Client: Which surface of the target does this antibody Fv cover?

Consultant: It covers a patch of flavin reductase from Xanthobacteraceae where helices, strands and loops meet, mixing nonpolar side chains with several arginines. The structures and binding effects we discuss are all inferred by computation, not measured.

Client: Here is the target: MKRQSAAKIDTPFDPLALRRVLGRFATGVAVVTAEGGEAGMVGMTMSSFNSVSLDPPLVLFSVARSALSLPVLRGAQGYGISILGHHQEHVSNRFARPLEDKWSGVEVRRGESQVPLIEGALAHLECAPYACHEGGDHEVFIARVLRFSAADGGDPLIFFGGRYRALASGEAGHGQPSHASQGQRP

And here is the starting design: VH: QVQLVQSGAEVKKPGSSVKVSCKASGGNFLVSIINWVRQAPGQGLEWMGGIDLIFDAANYAQKFQGRVTITADKSTSTAYMELSSLRSEDTAVYYCAREDYSSGLGLFGMGVWGQGTTVTVSS VL: QSVLTQPPSASGTPGQRVTISCSGSSSIMDDYAINWYQQLPGTAPKLLIYDDKERESGVPDRFSGSKSGTSASLAISGLQSEDEADYYCAASNNLYLIAVFGGGIKLTVL

Backbone model:
Amino acid sequence: MKRQSAAKIDTPFDPLALRRVLGRFATGVAVVTAEGGEAGMVGMTMSSFNSVSLDPPLVLFSVARSALSLPVLRGAQGYGISILGHHQEHVSNRFARPLEDKWSGVEVRRGESQVPLIEGALAHLECAPYACHEGGDHEVFIARVLRFSAADGGDPLIFFGGRYRALASGEAGHGQPSHASQGQRP
Amino acid sequence: QVQLVQSGAEVKKPGSSVKVSCKASGGNFLVSIINWVRQAPGQGLEWMGGIDLIFDAANYAQKFQGRVTITADKSTSTAYMELSSLRSEDTAVYYCAREDYSSGLGLFGMGVWGQGTTVTVSS
Amino acid sequence: QSVLTQPPSASGTPGQRVTISCSGSSSIMDDYAINWYQQLPGTAPKLLIYDDKERESGVPDRFSGSKSGTSASLAISGLQSEDEADYYCAASNNLYLIAVFGGGIKLTVL
């Protein structure tokens, strides 16, 4: 519960305490990208990516109002979304920092809409703006999926409790298909 | 290119307070965590607390809870640490240290350190 | 419960590999990232390794970090005389805005 103790009973909210609770919700990790014209490519790591709808095909992500990339994302004609694989922790770290040169040494391809897409990701989406809403200290972007692709396998990069995590490999203890598929055979 | 410059050395009497400043230049001050770490003579590093500048929220080590206050002035890119009810055991070098923090994925450690501020508490 | 424990000293000779250890509870090692700092005499600490194994920019690749179970390690290969310093492990999780340092270990290069 509250580490601040009972002496703070009349304190309404500690935003750090709420954030600790929210950190119990495991997520994947994505890099949202856009073309900034003369400002160049922008990219930002986030764990706020989620699906919204299949018809129309919609996804969302949220961006802090203090983020340096926010003005470019607001004005962008399209977004790239790269869902990172477990081997791409270093990519996640690179786009989560306010570095002056995030792109040097990063393999990138351009989608049909010219948005940057991070090579080696588990999946790519190319999106158009659909809606943007105020969300307190963040802005919530809803984007319409125009095109998508997925890698032929691989495990996701997971974020849980403030740490990067991996899926348990080959675990037998919770109904893994490999055990179920060979349960009657050696 | 990111630098942290701290206020100068202080000599204080027991029972008083000290307020150390830490001015940041370069980088995005508002998307960072400013930590305060002290080191008594001949001893190791001790984390005192930090402030998350996105949410303007501070947290403190249990040992210092109630005596330390960490704040920031965003208009001047300056963080402050105030330690009250000083004792001789508070004689130490006090460092501020910046950690990049963006999008809730702050996994970077204290990458930039101030030069340190010596605080001497003597009667 | 001890948070982070480091031996008080270690030594090595130039050109060799030395491993510096840091131990803590399984809950600390699981829930917190381990960072490593170098402190040369009379200077502020310098970040070497963050998030258990990631090398900070400008740090030579002869420095490496790892974590397993209740232990974290900093390995220094090709030991040089300028590596003589104090080394601290630290546990942190910025979601909680919490950090703690180990007691530090003095590395002597013989």

How do we tell their residues apart?

Consultant: H: and L: mark the binder's heavy and light chains, and target residues have no prefix. Numbering runs sequentially along each chain, not by an antibody scheme. Each trial is built on and compared with the best design so far, the template.

Client: The first trial is H:D100R, in CDR-H3. What happens?

Consultant: It is predicted to bind worse. The aspartate forms a salt bridge with R97 and rests against P98. Arginine touches both, but brings its positive charge close to R97, so repulsion is a likely cause. A backbone hydrogen bond from L:Y96 to R20 also disappears. The starting design remains the template.

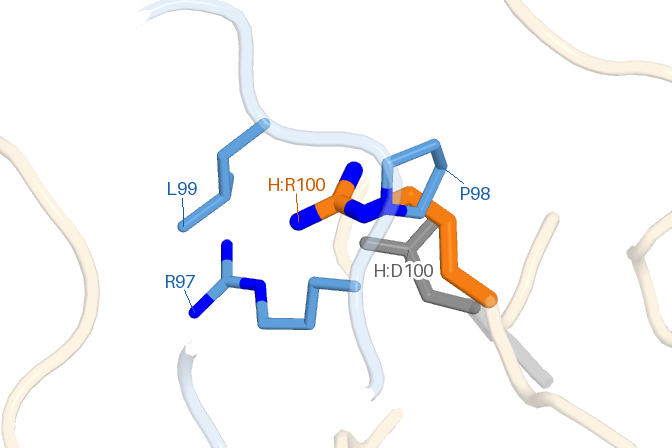
H:D100R beside R97, P98 and L99, with the old side chain gray, the new one orange and target residues blue. Only one of the repeated predictions is pictured each time, with dashes for its possible hydrogen bonds; only those that persist from model to model count as bonds in the text.

Client: What about H:D100P, H:L105W, L:Y32A and L:Y96F together?

Consultant: They are predicted to impair binding severely. Proline at H:100 gives up the R97 salt bridge. Tryptophan at H:105 keeps leucine's contacts with T45, M46, S47 and F159, adds V29 and A96, and hydrogen-bonds to Y164. L:A32 retains the backbone bond to R163, while L:F96 still touches R20 but loses its backbone bond there. Extra contacts evidently don't guarantee a better design, though no single change can be blamed. None is kept.

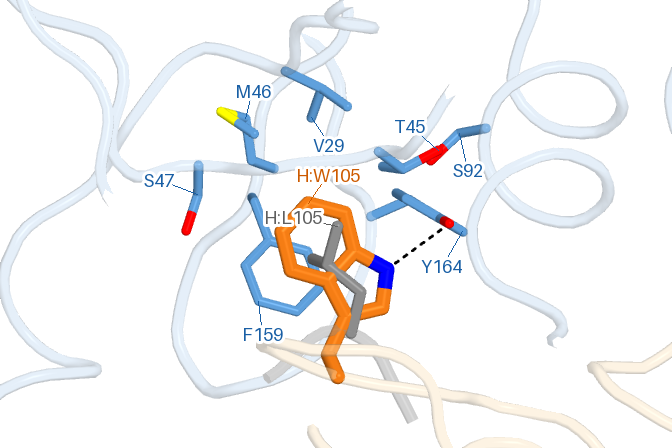
H:L105W among V29, T45, M46, S47, F159 and Y164.

Client: And H:L105P alone?

Consultant: This variant is predicted to bind better, and it becomes the template. Proline keeps leucine's partners and also reaches V29 and Y164. Its compact ring may fit this largely nonpolar spot well, or its restricted backbone may steady CDR-H3. Elsewhere, L:D31 gains a salt bridge with R165.

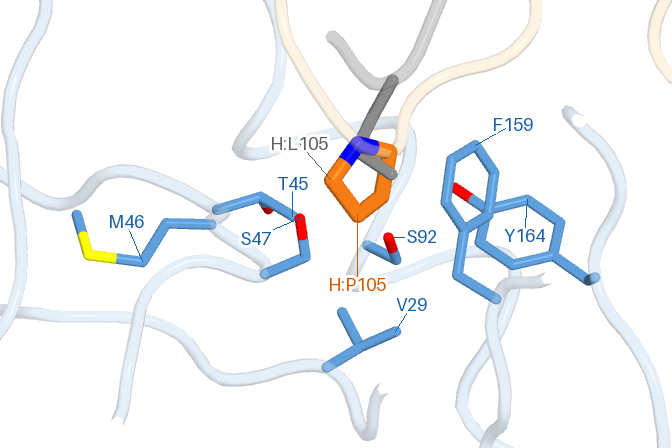
H:L105P with V29, T45, M46, S47, F159 and Y164.

Client: How do H:S102E and H:L107N, in the same loop, fare?

Consultant: The pair is predicted to improve binding. Serine at H:102 only grazes A96. Glutamate lies against M44, A67, L68 and P98, hydrogen-bonds to the backbone of L68 and S69, and forms a salt bridge with K102, while its own backbone bonds to that of A96. Asparagine at H:107 trades leucine's contacts with N93, R163 and Y164 for a hydrogen bond to the G162 backbone.

A carboxylate long enough to reach both loop backbone and a lysine plausibly helps, but this trial doesn't separate the changes. Both carry forward, even though H:D100 loses its salt bridge with R97.

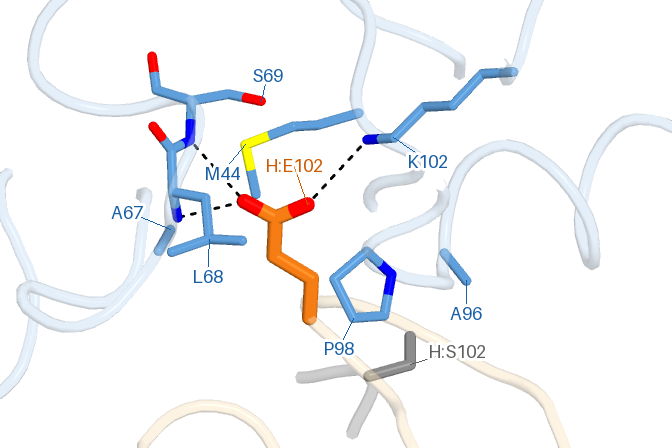
H:S102E near M44, A67, L68, S69 and K102, with the old binder laid onto the new pose.

Client: What comes of H:N59L, H:Y101L, L:D30E and L:Y50Q?

Consultant: That design is predicted to bind far worse. H:59 loosens its contact with L16, and the framework position L:50 leaves N93 and merely brushes R97. On the other hand, H:L101 settles against A96, which tyrosine hardly reaches, and L:E30 replaces a backbone bond to R165 with a salt bridge, adding a backbone bond to R163. Lost packing may contribute, but these mixed shifts don't explain so large a drop. The template stands.

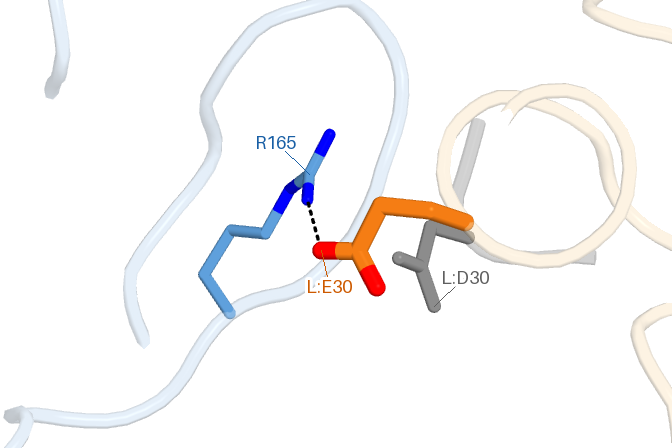
L:D30E next to R165.

Client: Suppose the light chain takes L:D30Y, L:D52G, L:N93Y and L:L95Y.

Consultant: The set is predicted to impair binding, so it is dropped. Glycine at L:52 removes a salt bridge with R163. Tyrosine at L:30 adds packing against R165, and the one at L:93 keeps the G161 bond while shifting from G162 to R163. L:Y95 gains F159 but loses R20 and the backbone bond to R19. Removing acidic groups beside target arginines is a plausible cost, although the added bulk could matter too.

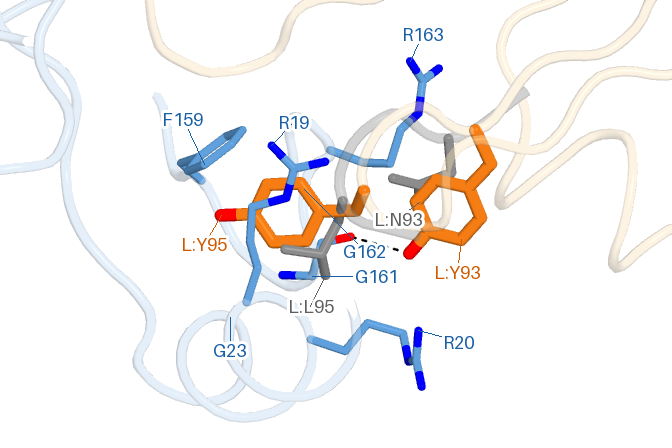
L:L95Y and L:N93Y with R19, G23, F159, G161, G162 and R163.

Client: What do H:S103I, H:F108T, L:D51N and L:L95W do?

Consultant: With these, the Fv is predicted to bind worse. Serine at H:103 hydrogen-bonds to the backbone of T45 and A96; isoleucine loses both bonds and meets A64 and H138 instead. Threonine at H:108 touches only R97, where phenylalanine also covers N93 and A96. L:N51 relieves a like-charge pairing with E89 but reduces the R163 salt bridge to a hydrogen bond. L:W95 picks up F159 and lets go of R20 and G161. Any of these losses could matter, and the template is unchanged.

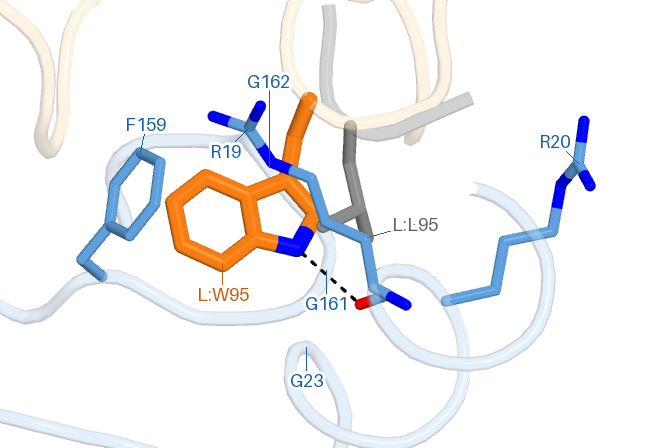
L:L95W beside R19, R20, G23, F159, G161 and G162.

Client: How about H:E102M with L:Y50D?

Consultant: Together they are predicted to impair binding greatly. Methionine still touches M44 and P98 and keeps the backbone bond with A96, but without a carboxylate it loses the links to L68, S69 and K102. L:D50 exchanges packing against N93 for a salt bridge with R97. Losing glutamate's polar network is a reasonable suspect, yet both sets that replace L:Y50 fare much worse, so that ring may count as well. Neither change stays.

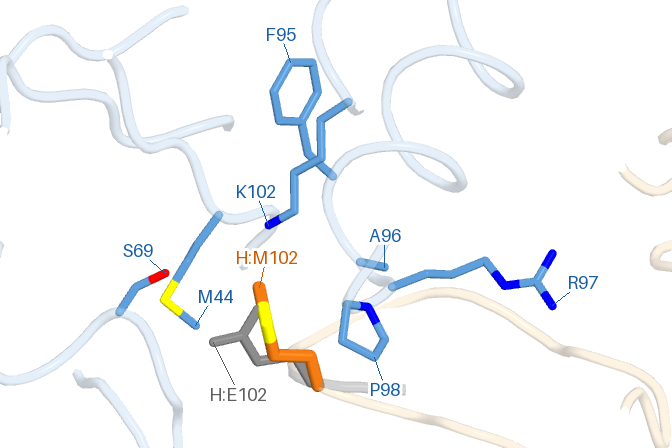
H:E102M with M44, S69, A96, R97, P98 and K102.

Client: And H:N28T, H:V31N, H:G104E and L:D30R?

Consultant: Predicted binding is about the same. In CDR-H1, H:T28 keeps L68 but loses P98, and H:N31 only skims S66 and P98, where valine makes firmer contact. H:E104 adds a hydrogen bond to S47 that glycine lacks. L:R30 retains the backbone bond to R165 while placing a like charge beside it. Gains and losses may cancel, or each may be small. We keep the template.

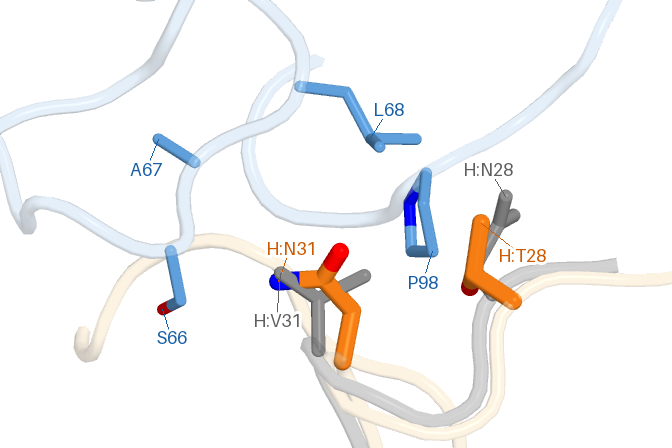
H:V31N and H:N28T alongside S66, A67, L68 and P98.

Client: What is the result of H:L30S, H:V31N, H:I54F and H:P105L?

Consultant: This combination is predicted to bind better, and all four changes enter the template. In CDR-H2, phenylalanine at H:54 lies against A64, D137 and H138, where isoleucine scarcely reaches the target; it takes over the latter two from H:F55. H:N31 now hydrogen-bonds to S66, while H:30 stays marginal. Leucine, back at H:105, touches M46 and S47, which proline no longer does in the preceding template, but gives up Y164.

The aromatic ring filling spare space is an attractive explanation, though nothing isolates it. Nor does this show that leucine beats proline, since the single-change comparison favors proline.

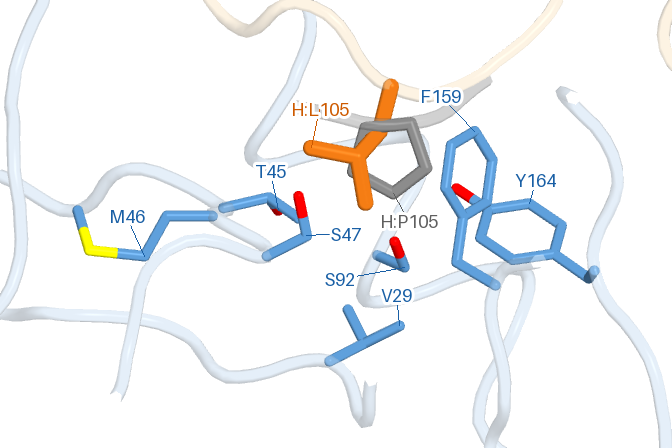
H:P105L amid V29, T45, M46, S47, F159 and Y164.

Client: Take H:D100L, H:S103N, L:D30G and L:N93D. What then?

Consultant: They are predicted to impair binding and are not retained. Aspartate at L:93 makes no lasting contact, whereas asparagine bonds to the G161 backbone and touches G162. That bond probably needs the amide's hydrogen donor, which aspartate lacks. H:N103 keeps the T45 backbone bond and meets M44, but loses A96. H:100 touches P98 either way, and L:30 remains peripheral. The changes at L:93 and H:103 therefore look the likelier causes.

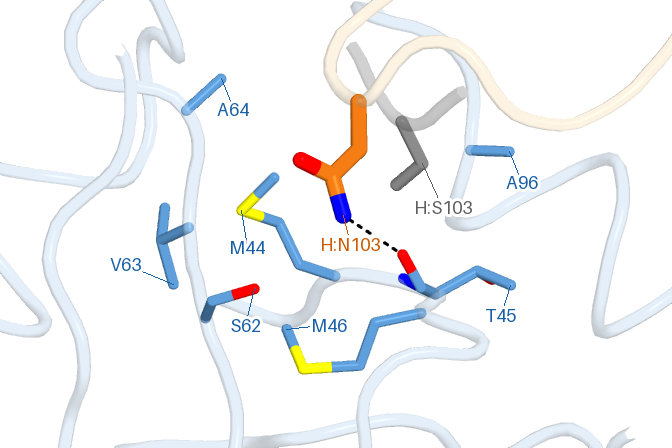
H:S103N near M44, T45, M46, A64 and A96.

Client: What happens with H:F55L and H:F108H?

Consultant: The variant is predicted to bind about as well as the template, which stays. Leucine preserves the contacts with P15 and R19 and adds L16. Histidine holds on to A96 and R97 but not N93. Both seem to cover enough of the same surface.

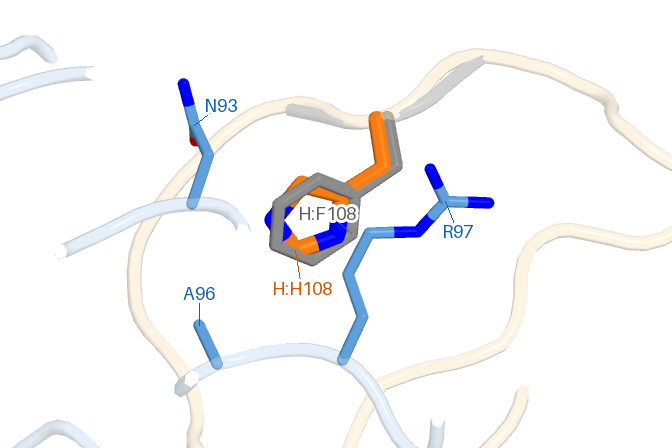
H:F108H beside N93, A96 and R97.

Client: And H:F55Y with H:F108W, at the same positions?

Consultant: They are predicted to leave binding essentially unchanged, so neither is adopted. Tyrosine touches P15 and R19 just as phenylalanine does. Tryptophan keeps N93, A96 and R97 and adds a hydrogen bond to N93, with no evident net benefit. Both positions appear to tolerate some variety among sizeable side chains.

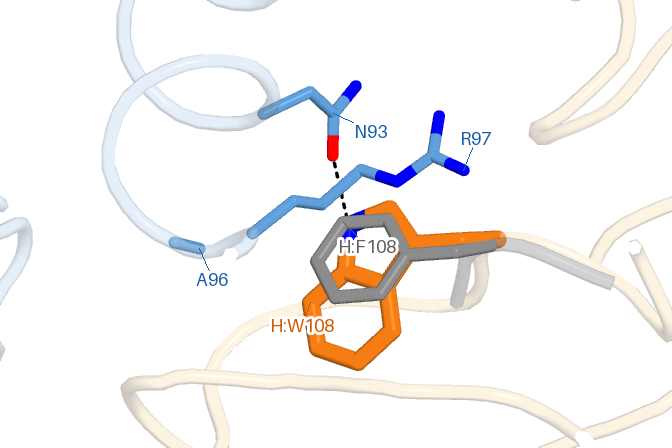
H:F108W with N93, A96 and R97.

Client: What does H:E102T do by itself?

Consultant: It is predicted to impair binding. Threonine bonds to the backbone of F95 and A96 and sits against A96, R97 and P98, but abandons M44, A67, L68, S69 and the K102 salt bridge. This single change shows that the predictions prefer glutamate here. Since the long, neutral methionine also misses those polar partners, reach and charge are probably both needed.

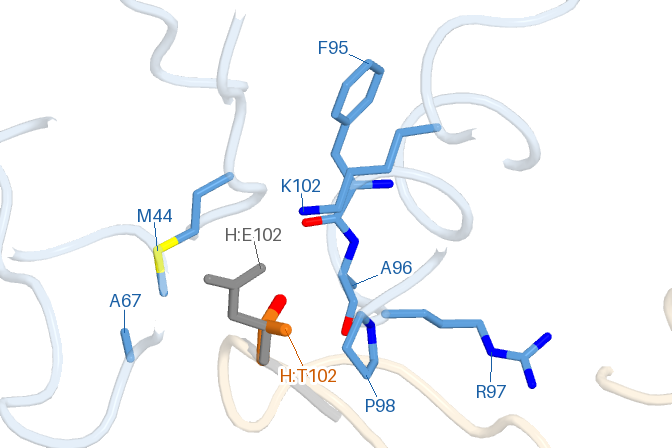
H:E102T among M44, A67, F95, A96, R97, P98 and K102.

Client: Which design ranks best overall?

Consultant: The template from the tenth trial, which is predicted to bind far better than the start. It differs by H:L30S, H:V31N, H:I54F, H:S102E and H:L107N, and its modelled interface is confident.

Its sequence is: VH: QVQLVQSGAEVKKPGSSVKVSCKASGGNFSNSIINWVRQAPGQGLEWMGGIDLFFDAANYAQKFQGRVTITADKSTSTAYMELSSLRSEDTAVYYCAREDYESGLGNFGMGVWGQGTTVTVSS VL: QSVLTQPPSASGTPGQRVTISCSGSSSIMDDYAINWYQQLPGTAPKLLIYDDKERESGVPDRFSGSKSGTSASLAISGLQSEDEADYYCAASNNLYLIAVFGGGIKLTVL

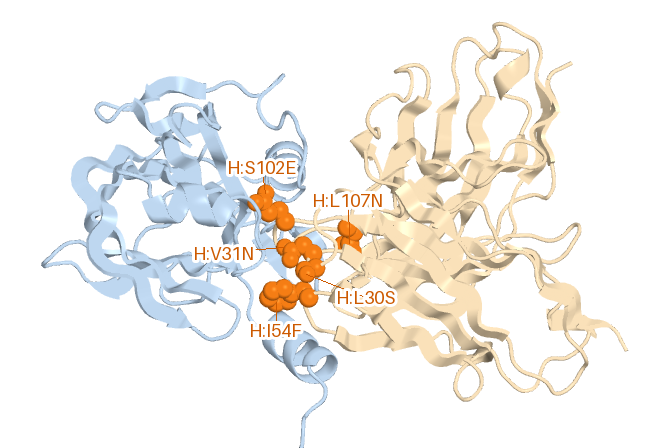
The whole final complex, with the target pale blue, the binder pale orange and side chains that differ from the start as orange spheres.

Client: So what does this target want from a binder?

Consultant: The predictions favor a CDR-H3 with glutamate at H:102, reaching K102 and the L68 and S69 backbone, and proline or leucine at H:105, against V29, T45 and F159. With less certainty, because the changes come in groups, they favor a small hydrogen-bonding serine at H:103, asparagines at H:107 and L:93 for the backbone of G162 and G161, and aromatic rings at H:54, H:108 and L:50. The better designs also keep aspartates at L:51 and L:52 facing R163.

They argue against a positive charge at H:100 beside R97 and against a neutral replacement for H:E102. Sets that put larger aromatics at L:95 or H:105, or strip the acids near R163, are also predicted to bind worse, even when new contacts form.